Target, a possible RelE protein from a toxin-antitoxin stability system: MKYDVEYSKTAVNTIKKMNSSTSKLIRTWIEKNLINTENPRIKGKALTSDLKGLWRYRVGDYRILAEIQDNKIVILILD

Starting binder, a 124-residue nanobody: QVQLQESGGGLVQAGGSLRLSCTVSGRTSSNYAMGWFRQAAGKGREFVAAMRWSDGSTYHTDSVKGRFTISKDSAKNTMYLQMNSLKPEDTAVYYCAHSSFTYLRGNERIVDNWGQGTQVTVSS

Predicted structure:
């Protein structure tokens, strides 16, 4: 199963500020583990409390927050 | 892109009511959330209420439950906050908030667009 990934406005802005190698690391990771996967949750941690329903992933020095919808994953990127 | 415009703030006596509005433009689907945060002078911004746009489900912080009601008019792409039984501690700048996630709660880091803010002042 393949998901569309929607980068939030803040995620797009964060990626634009990265150097090219860091940006490629993040985008390649998202392609492999969120887009081209049958289980986007496998490498993530389910969050609780006021973030319940979101998943967190760690990629290098960044954290990705994600909401997994029916056919789409929406993401934020935090440092 | 997504743009938010608030209105409806003002001065009101304790026990009174106000209705805030927030018009949303730039969205093509309903897979998002809208909400209200507020910031009193000298304090941090705090969550008030939110709505999942697709199904209208809502969540309110405990201090406003029973007094504030979040609602929407989908045809006008407008969210409302009906504020009843207002207290002086409700005095703050109220901000409309948008998230690309389908829910929005007490963590402002998941807000990706803010309105300009509208002042609500409740006098004793």
């Amino acid at each position: 199963m393949k998901y569309d990934v929607e980068y939030s406005k803040t995620a797009v802005n964060t990626i634009k500020k990265m150097n090219s190698s860091t940006s490629k690391l993040i985008r390649t990771w998202i392609e492999k583990n969120l887009i081209n996967t049958e289980n986007p949750r496998i490498k993530g941690k389910a969050l609780t409390s006021d973030l319940k329903g979101l998943w967190r992933y760690r990629v290098g020095d960044y954290r990705i927050l994600a909401e997994i919808q029916d056919n789409k994953i929406v993401i934020l990127i935090l440092d | 892109q997504v743009q938010l415009q608030e209105s409806g703030g003002g001065l009101v006596q304790a026990g009174g009511s106000l209705r805030l509005s927030c018009t949303v433009s730039g969205r093509t689907s309903s897979n998002y959330a809208m909400g209200w945060f507020r910031q009193a002078a000298g304090k941090g911004r705090e969550f008030v209420a939110a709505m999942r746009w697709s199904d209208g489900s809502t969540y309110h912080t405990d201090s406003v439950k029973g007094r504030f009601t979040i609602s929407k008019d989908s045809a006008k792409n407008t969210m409302y906050l009906q504020m009843n039984s207002l207290k002086p501690e409700d005095t703050a700048v109220y901000y409309c908030a948008h998230s690309s996630f389908t829910y929005l709660r007490g963590n402002e880091r998941i807000v990706d667009n803010w309105g300009q803010g509208t002042q609500v002042t409740v006098s004793s």

The site was a largely hydrophobic patch formed by the target's strand residues L65, V74, I75, L76 and L78 and loop residues L51 and L54, with acidic D50 and E67 alongside. The nanobody approached it through CDR3. Its F101 sat in the patch, T102 hydrogen-bonded to the target's E67, and Y103, N107 and I110 touched the loop.

Numbering runs sequentially along each chain rather than following an antibody scheme, and every mutation was in the binder's CDR3. All structures and outcomes here were computed, and none was measured in a lab.

## Step 1

F101Q+N107F made the modelled interface deteriorate sharply. The binder's F101 had contacted the target's L54, L65, A66, E67, V74, I75 and L76, while N107 had rested on L51. The variant could not be placed reliably. Putting a polar amide among those greasy side chains was the likelier problem, though N107F may have contributed.

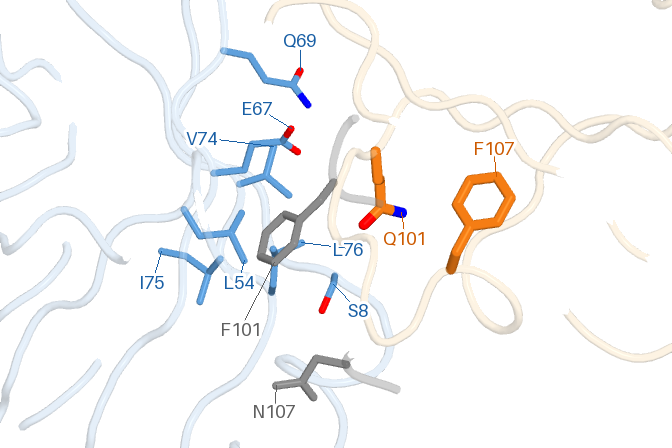
F101Q+N107F with the target's L54, E67, V74 and L76, showing old side chains in gray, new ones in orange and target residues in blue. Dashes in these pictures mark polar contacts in a single prediction; only those that persist from model to model count as bonds in the text.

## Step 2

With S100G+F101Y, the modelled interface deteriorated badly, leaving no dependable binding geometry. The binder's S100 had only grazed the target's E6, S8, Q69 and V74. Glycine may have loosened CDR3, and tyrosine would have brought a hydroxyl into F101's mostly nonpolar surroundings.

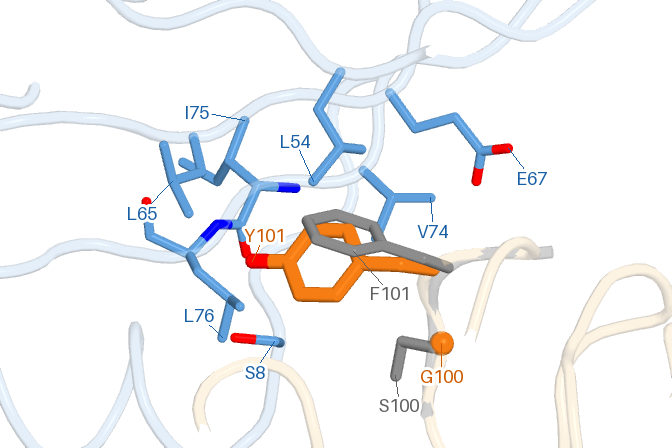
S100G+F101Y laid onto the earlier pose, with the target's L54, L65, V74 and L76.

## Step 3

F101L+R109M+D112T also caused a large deterioration, and the model settled on no pose. The binder's R109 had been marginally in touch with the target's L76 and L78, and D112 with S8, K9 and T10. Leucine is hydrophobic but lacks phenylalanine's broad, flat face, so it may have covered the patch poorly.

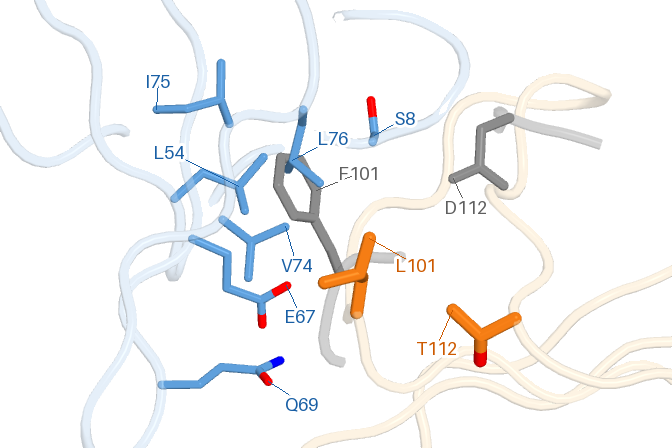
F101L and D112T with the target's S8, L54, V74 and L76.

## Step 4

Y103F+G106R+R109K improved the modelled interface greatly, and this design became the incumbent. The binder's Y103 had hydrogen-bonded to the target's L51 backbone and touched L54 and E67. Phenylalanine gave up that bond and lay against L51 and L54, a natural match for a nonpolar ring.

Where G106 had hardly reached the target's D50, arginine formed a salt bridge with it, and the binder's R105 joined in by contacting D50. Less favorably, K109 sat near the like charge of the target's R63, and I110 lost L76. The salt bridge and ring packing plausibly outweighed this, but no mutation was isolated.

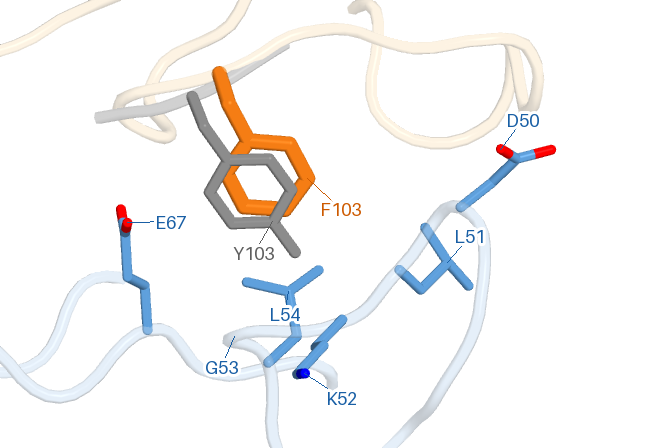
Y103F with the target's D50, L51, L54 and E67.

## Step 5

After T102R+R106I+K109E, the modelled interface deteriorated heavily and its geometry became uncertain. The binder's T102 had held the target's E67 through backbone and side-chain hydrogen bonds, which a long arginine might not reproduce despite its complementary charge. Isoleucine could not keep R106's salt bridge to D50. Any relief E109 offered near the target's R63 was not enough.

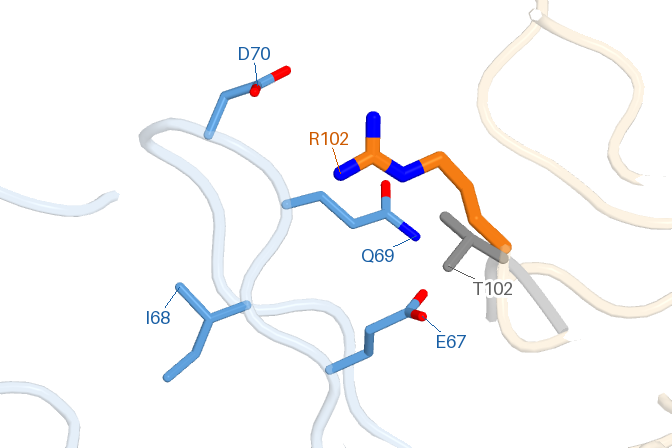
T102R with the target's E67, Q69 and D70.

## Step 6

A steep deterioration followed S100Y+I110H, with no trustworthy pose to inspect. In the incumbent, the binder's S100 touched the target's S8 and I110 touched L51. Tyrosine may have crowded the space next to F101, while the more polar histidine is a weaker partner for leucine.

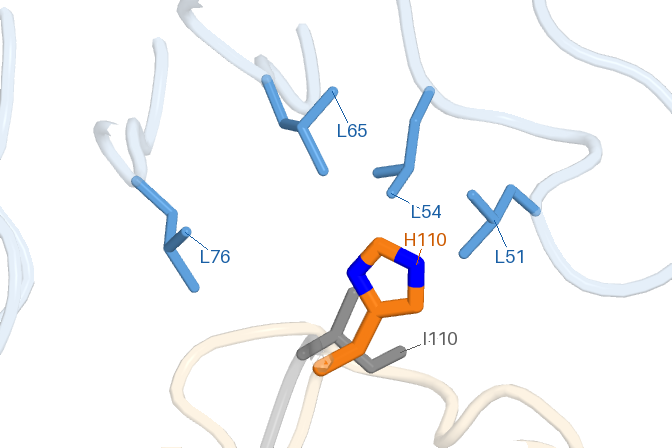
I110H laid onto the earlier pose, with the target's L51, L54, L65 and L76.

## Step 7

R106N+I110S made the modelled interface deteriorate severely, and the nanobody had no clear placement. Neutral asparagine could not form a salt bridge with the target's D50, and serine offered little of isoleucine's nonpolar surface to L51. Weakening both holds on that loop probably proved too much.

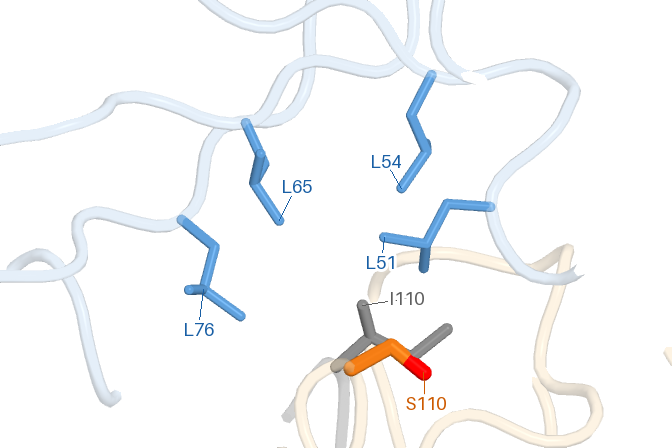
I110S laid onto the earlier pose, with the target's L51, L54, L65 and L76.

## Step 8

The modelled interface deteriorated markedly with R105N+R106Y. Both arginines had contacted the target's D50, whereas N105 only brushed it and Y106 found no lasting partner. The binder's F101 also lost L65 and I110 lost L51, although S100 gained a backbone hydrogen bond to Q69. Removing the positive charges beside D50 apparently loosened the neighboring packing too.

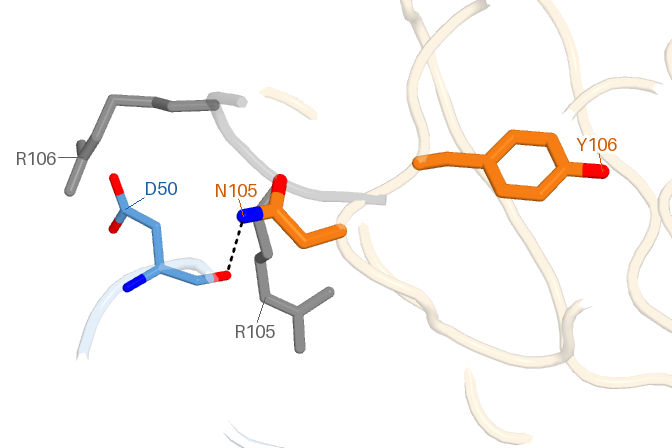
R105N+R106Y with the target's D50.

## Step 9

F101N+F103Y+N107P produced a major deterioration and no credible pose. A small amide replaced the binder's central ring, a hydroxyl returned to the ring facing the target's L51 and L54, and proline constrained the backbone where N107 had met L51. Any of these could have hurt.

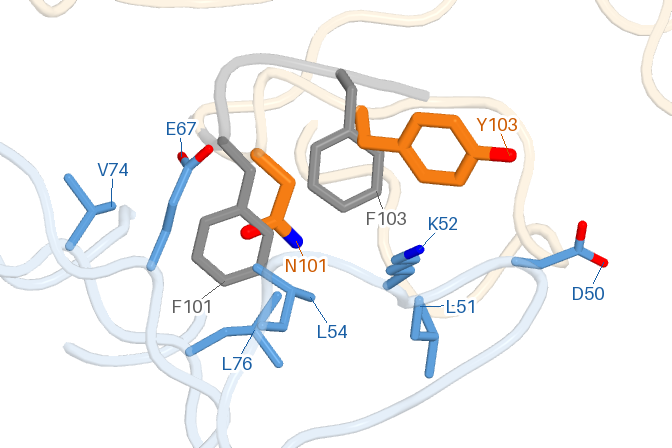
F101N and F103Y laid onto the earlier pose, with the target's L51, L54, V74 and L76.

## Step 10

With F101L+F103L+N107Y, the modelled interface deteriorated drastically, and new contacts could not be assigned with confidence. The binder's two phenylalanines had covered the target's hydrophobic strands and loop leucines. The smaller, branched leucines may have left gaps, and the effect of tyrosine replacing N107 beside L51 could not be separated out.

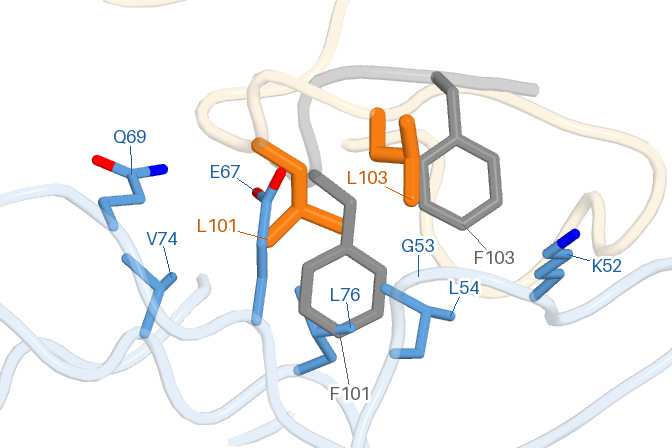
F101L and F103L with the target's L54, E67, V74 and L76.

## Step 11

F103Y+R106M led to a large deterioration. The binder's Y103 kept F103's contacts with the target's L51 and L54, added K52, and hydrogen-bonded to the D50 and K52 backbone and, through its own backbone, to E67. However, M106 made no stable contact in place of the salt bridge. R105 also left D50, N107 left L51, and T102 stopped packing against E67. The extra hydrogen bonds seemingly did not repay those losses.

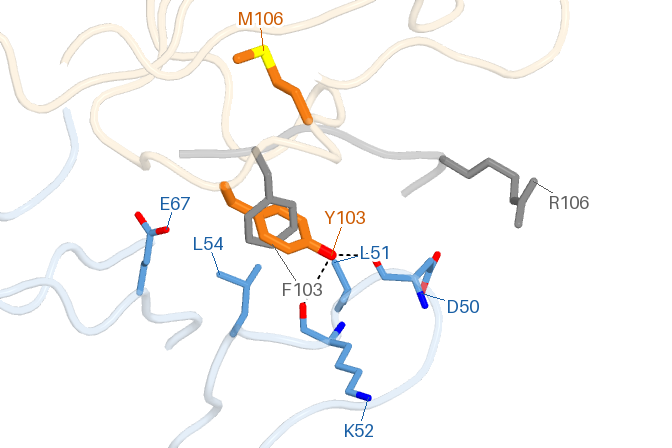
F103Y+R106M with the target's D50, L51, K52, L54 and E67.

## Step 12

The modelled interface deteriorated sharply under F101N+I110V, leaving the pose unresolved. Valine only shortened the binder's side chain against the target's L51. The more radical change, and so the stronger suspect, was asparagine replacing the ring that had rested on V74, I75 and L76.

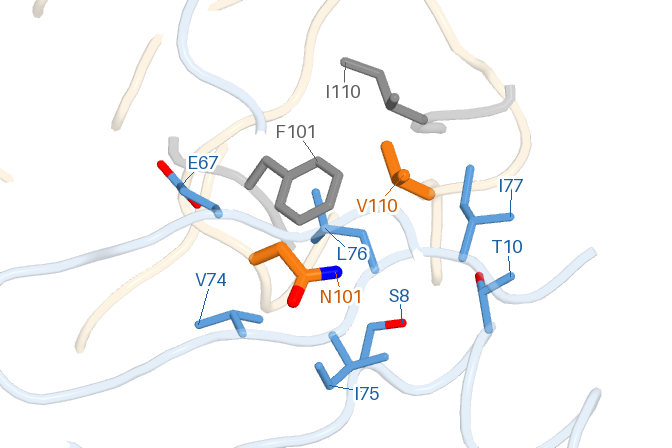
F101N+I110V with the target's E67, V74, I75 and L76.

## Step 13

F101W+T102I brought a severe deterioration, with no convincing arrangement of the complex. Tryptophan kept an aromatic face but may have been too large for F101's place on the target. Isoleucine kept threonine's branched shape while dropping the hydroxyl suited to the target's E67.

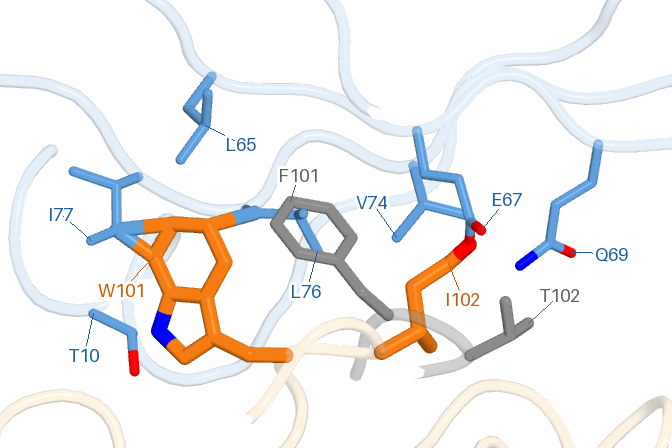
F101W+T102I with the target's L65, E67, V74 and L76.

## Step 14

S100N+F101Y made the modelled interface deteriorate greatly, again without a reliable pose. Asparagine enlarged the binder's residue beside the target's S8. Tyrosine at 101 had now fared poorly with two different neighbors, suggesting that its hydroxyl did not suit the patch, though it was never tried alone.

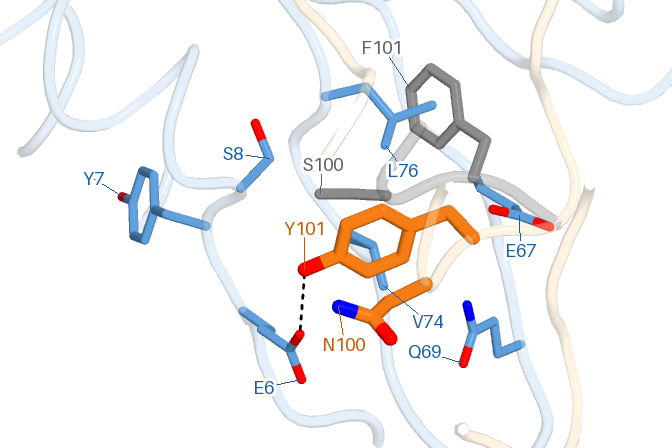
S100N+F101Y with the target's E6, S8, V74 and L76.

## Step 15

R106K+I110F left the modelled interface essentially unchanged in quality, so the incumbent stayed. Despite its charge, the binder's K106 made no persistent contact, while F110 extended isoleucine's reach from the target's L51 to L54 and L76.

The pose shifted. F103 came off both loop leucines and F101 lost L65, while the binder's S29 hydrogen-bonded to K72 and S100 to E6 and Q69. These gains may have offset the missing salt bridge, which was evidently dispensable in this arrangement.

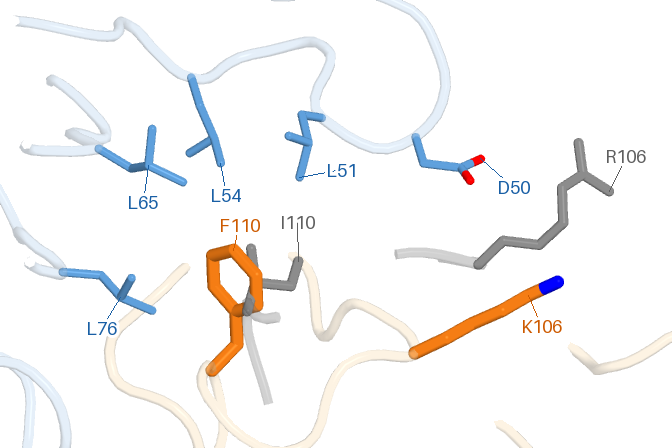
R106K+I110F with the target's D50, L51, L54 and L76.

## Step 16

N107Y+D112H improved the modelled interface and became the new incumbent. The binder's N107 had touched only the target's L51, whereas tyrosine spanned L51 and L78. Position 112 traded contact with T10 for S8, and F101 lost L65. A ring bridging two leucines is a plausible source of the gain, but H112 may share the credit. Tyrosine's success here also pointed to the leucines as the trouble in step 10.

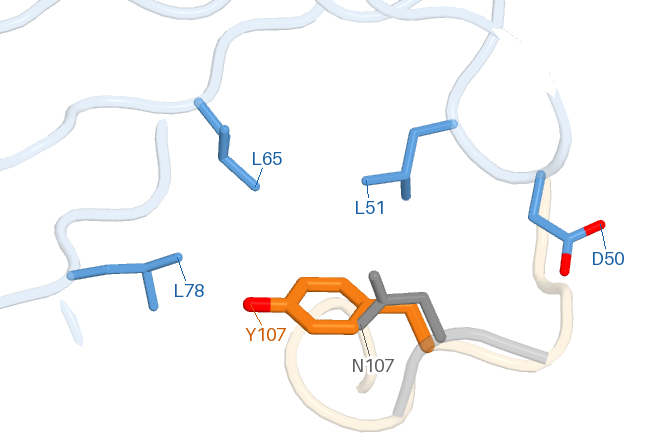
N107Y with the target's D50, L51, L65 and L78.

## The final design

The best design combined Y103F+G106R+R109K with N107Y+D112H: QVQLQESGGGLVQAGGSLRLSCTVSGRTSSNYAMGWFRQAAGKGREFVAAMRWSDGSTYHTDSVKGRFTISKDSAKNTMYLQMNSLKPEDTAVYYCAHSSFTFLRRYEKIVHNWGQGTQVTVSS

Its modelled interface was greatly improved over the start, though predicted with only moderate confidence. At the margins, the binder's N31 in CDR1 hydrogen-bonded to the target's Q69, S100 hydrogen-bonded to E6, and K109 rested on L78.

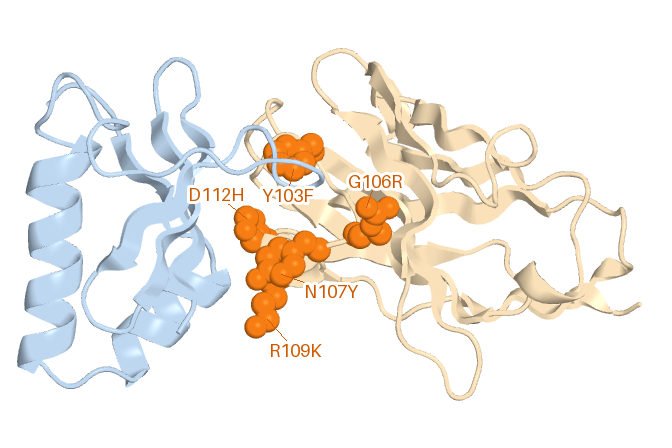
The final complex, with the target in pale blue, the binder in pale orange and side chains differing from the start as orange spheres.

The predictions favored a hydrophobic CDR3 center with polar anchors beside it. At binder position 101, that meant phenylalanine against the target's L54, V74, I75 and L76. Around it, they favored T102 hydrogen-bonding to E67, F103 on L51 and L54, Y107 across L51 and L78, and a sizeable hydrophobic residue at 110. R105 and R106 suited the acidic D50.

The predictions argued against polar, smaller or larger replacements for F101, losing T102's hydroxyl, polar residues at 110, and neutral residues at 106 in place of arginine. Because mutations always came in groups, these preferences remain inferences, with the most consistent support for keeping F101.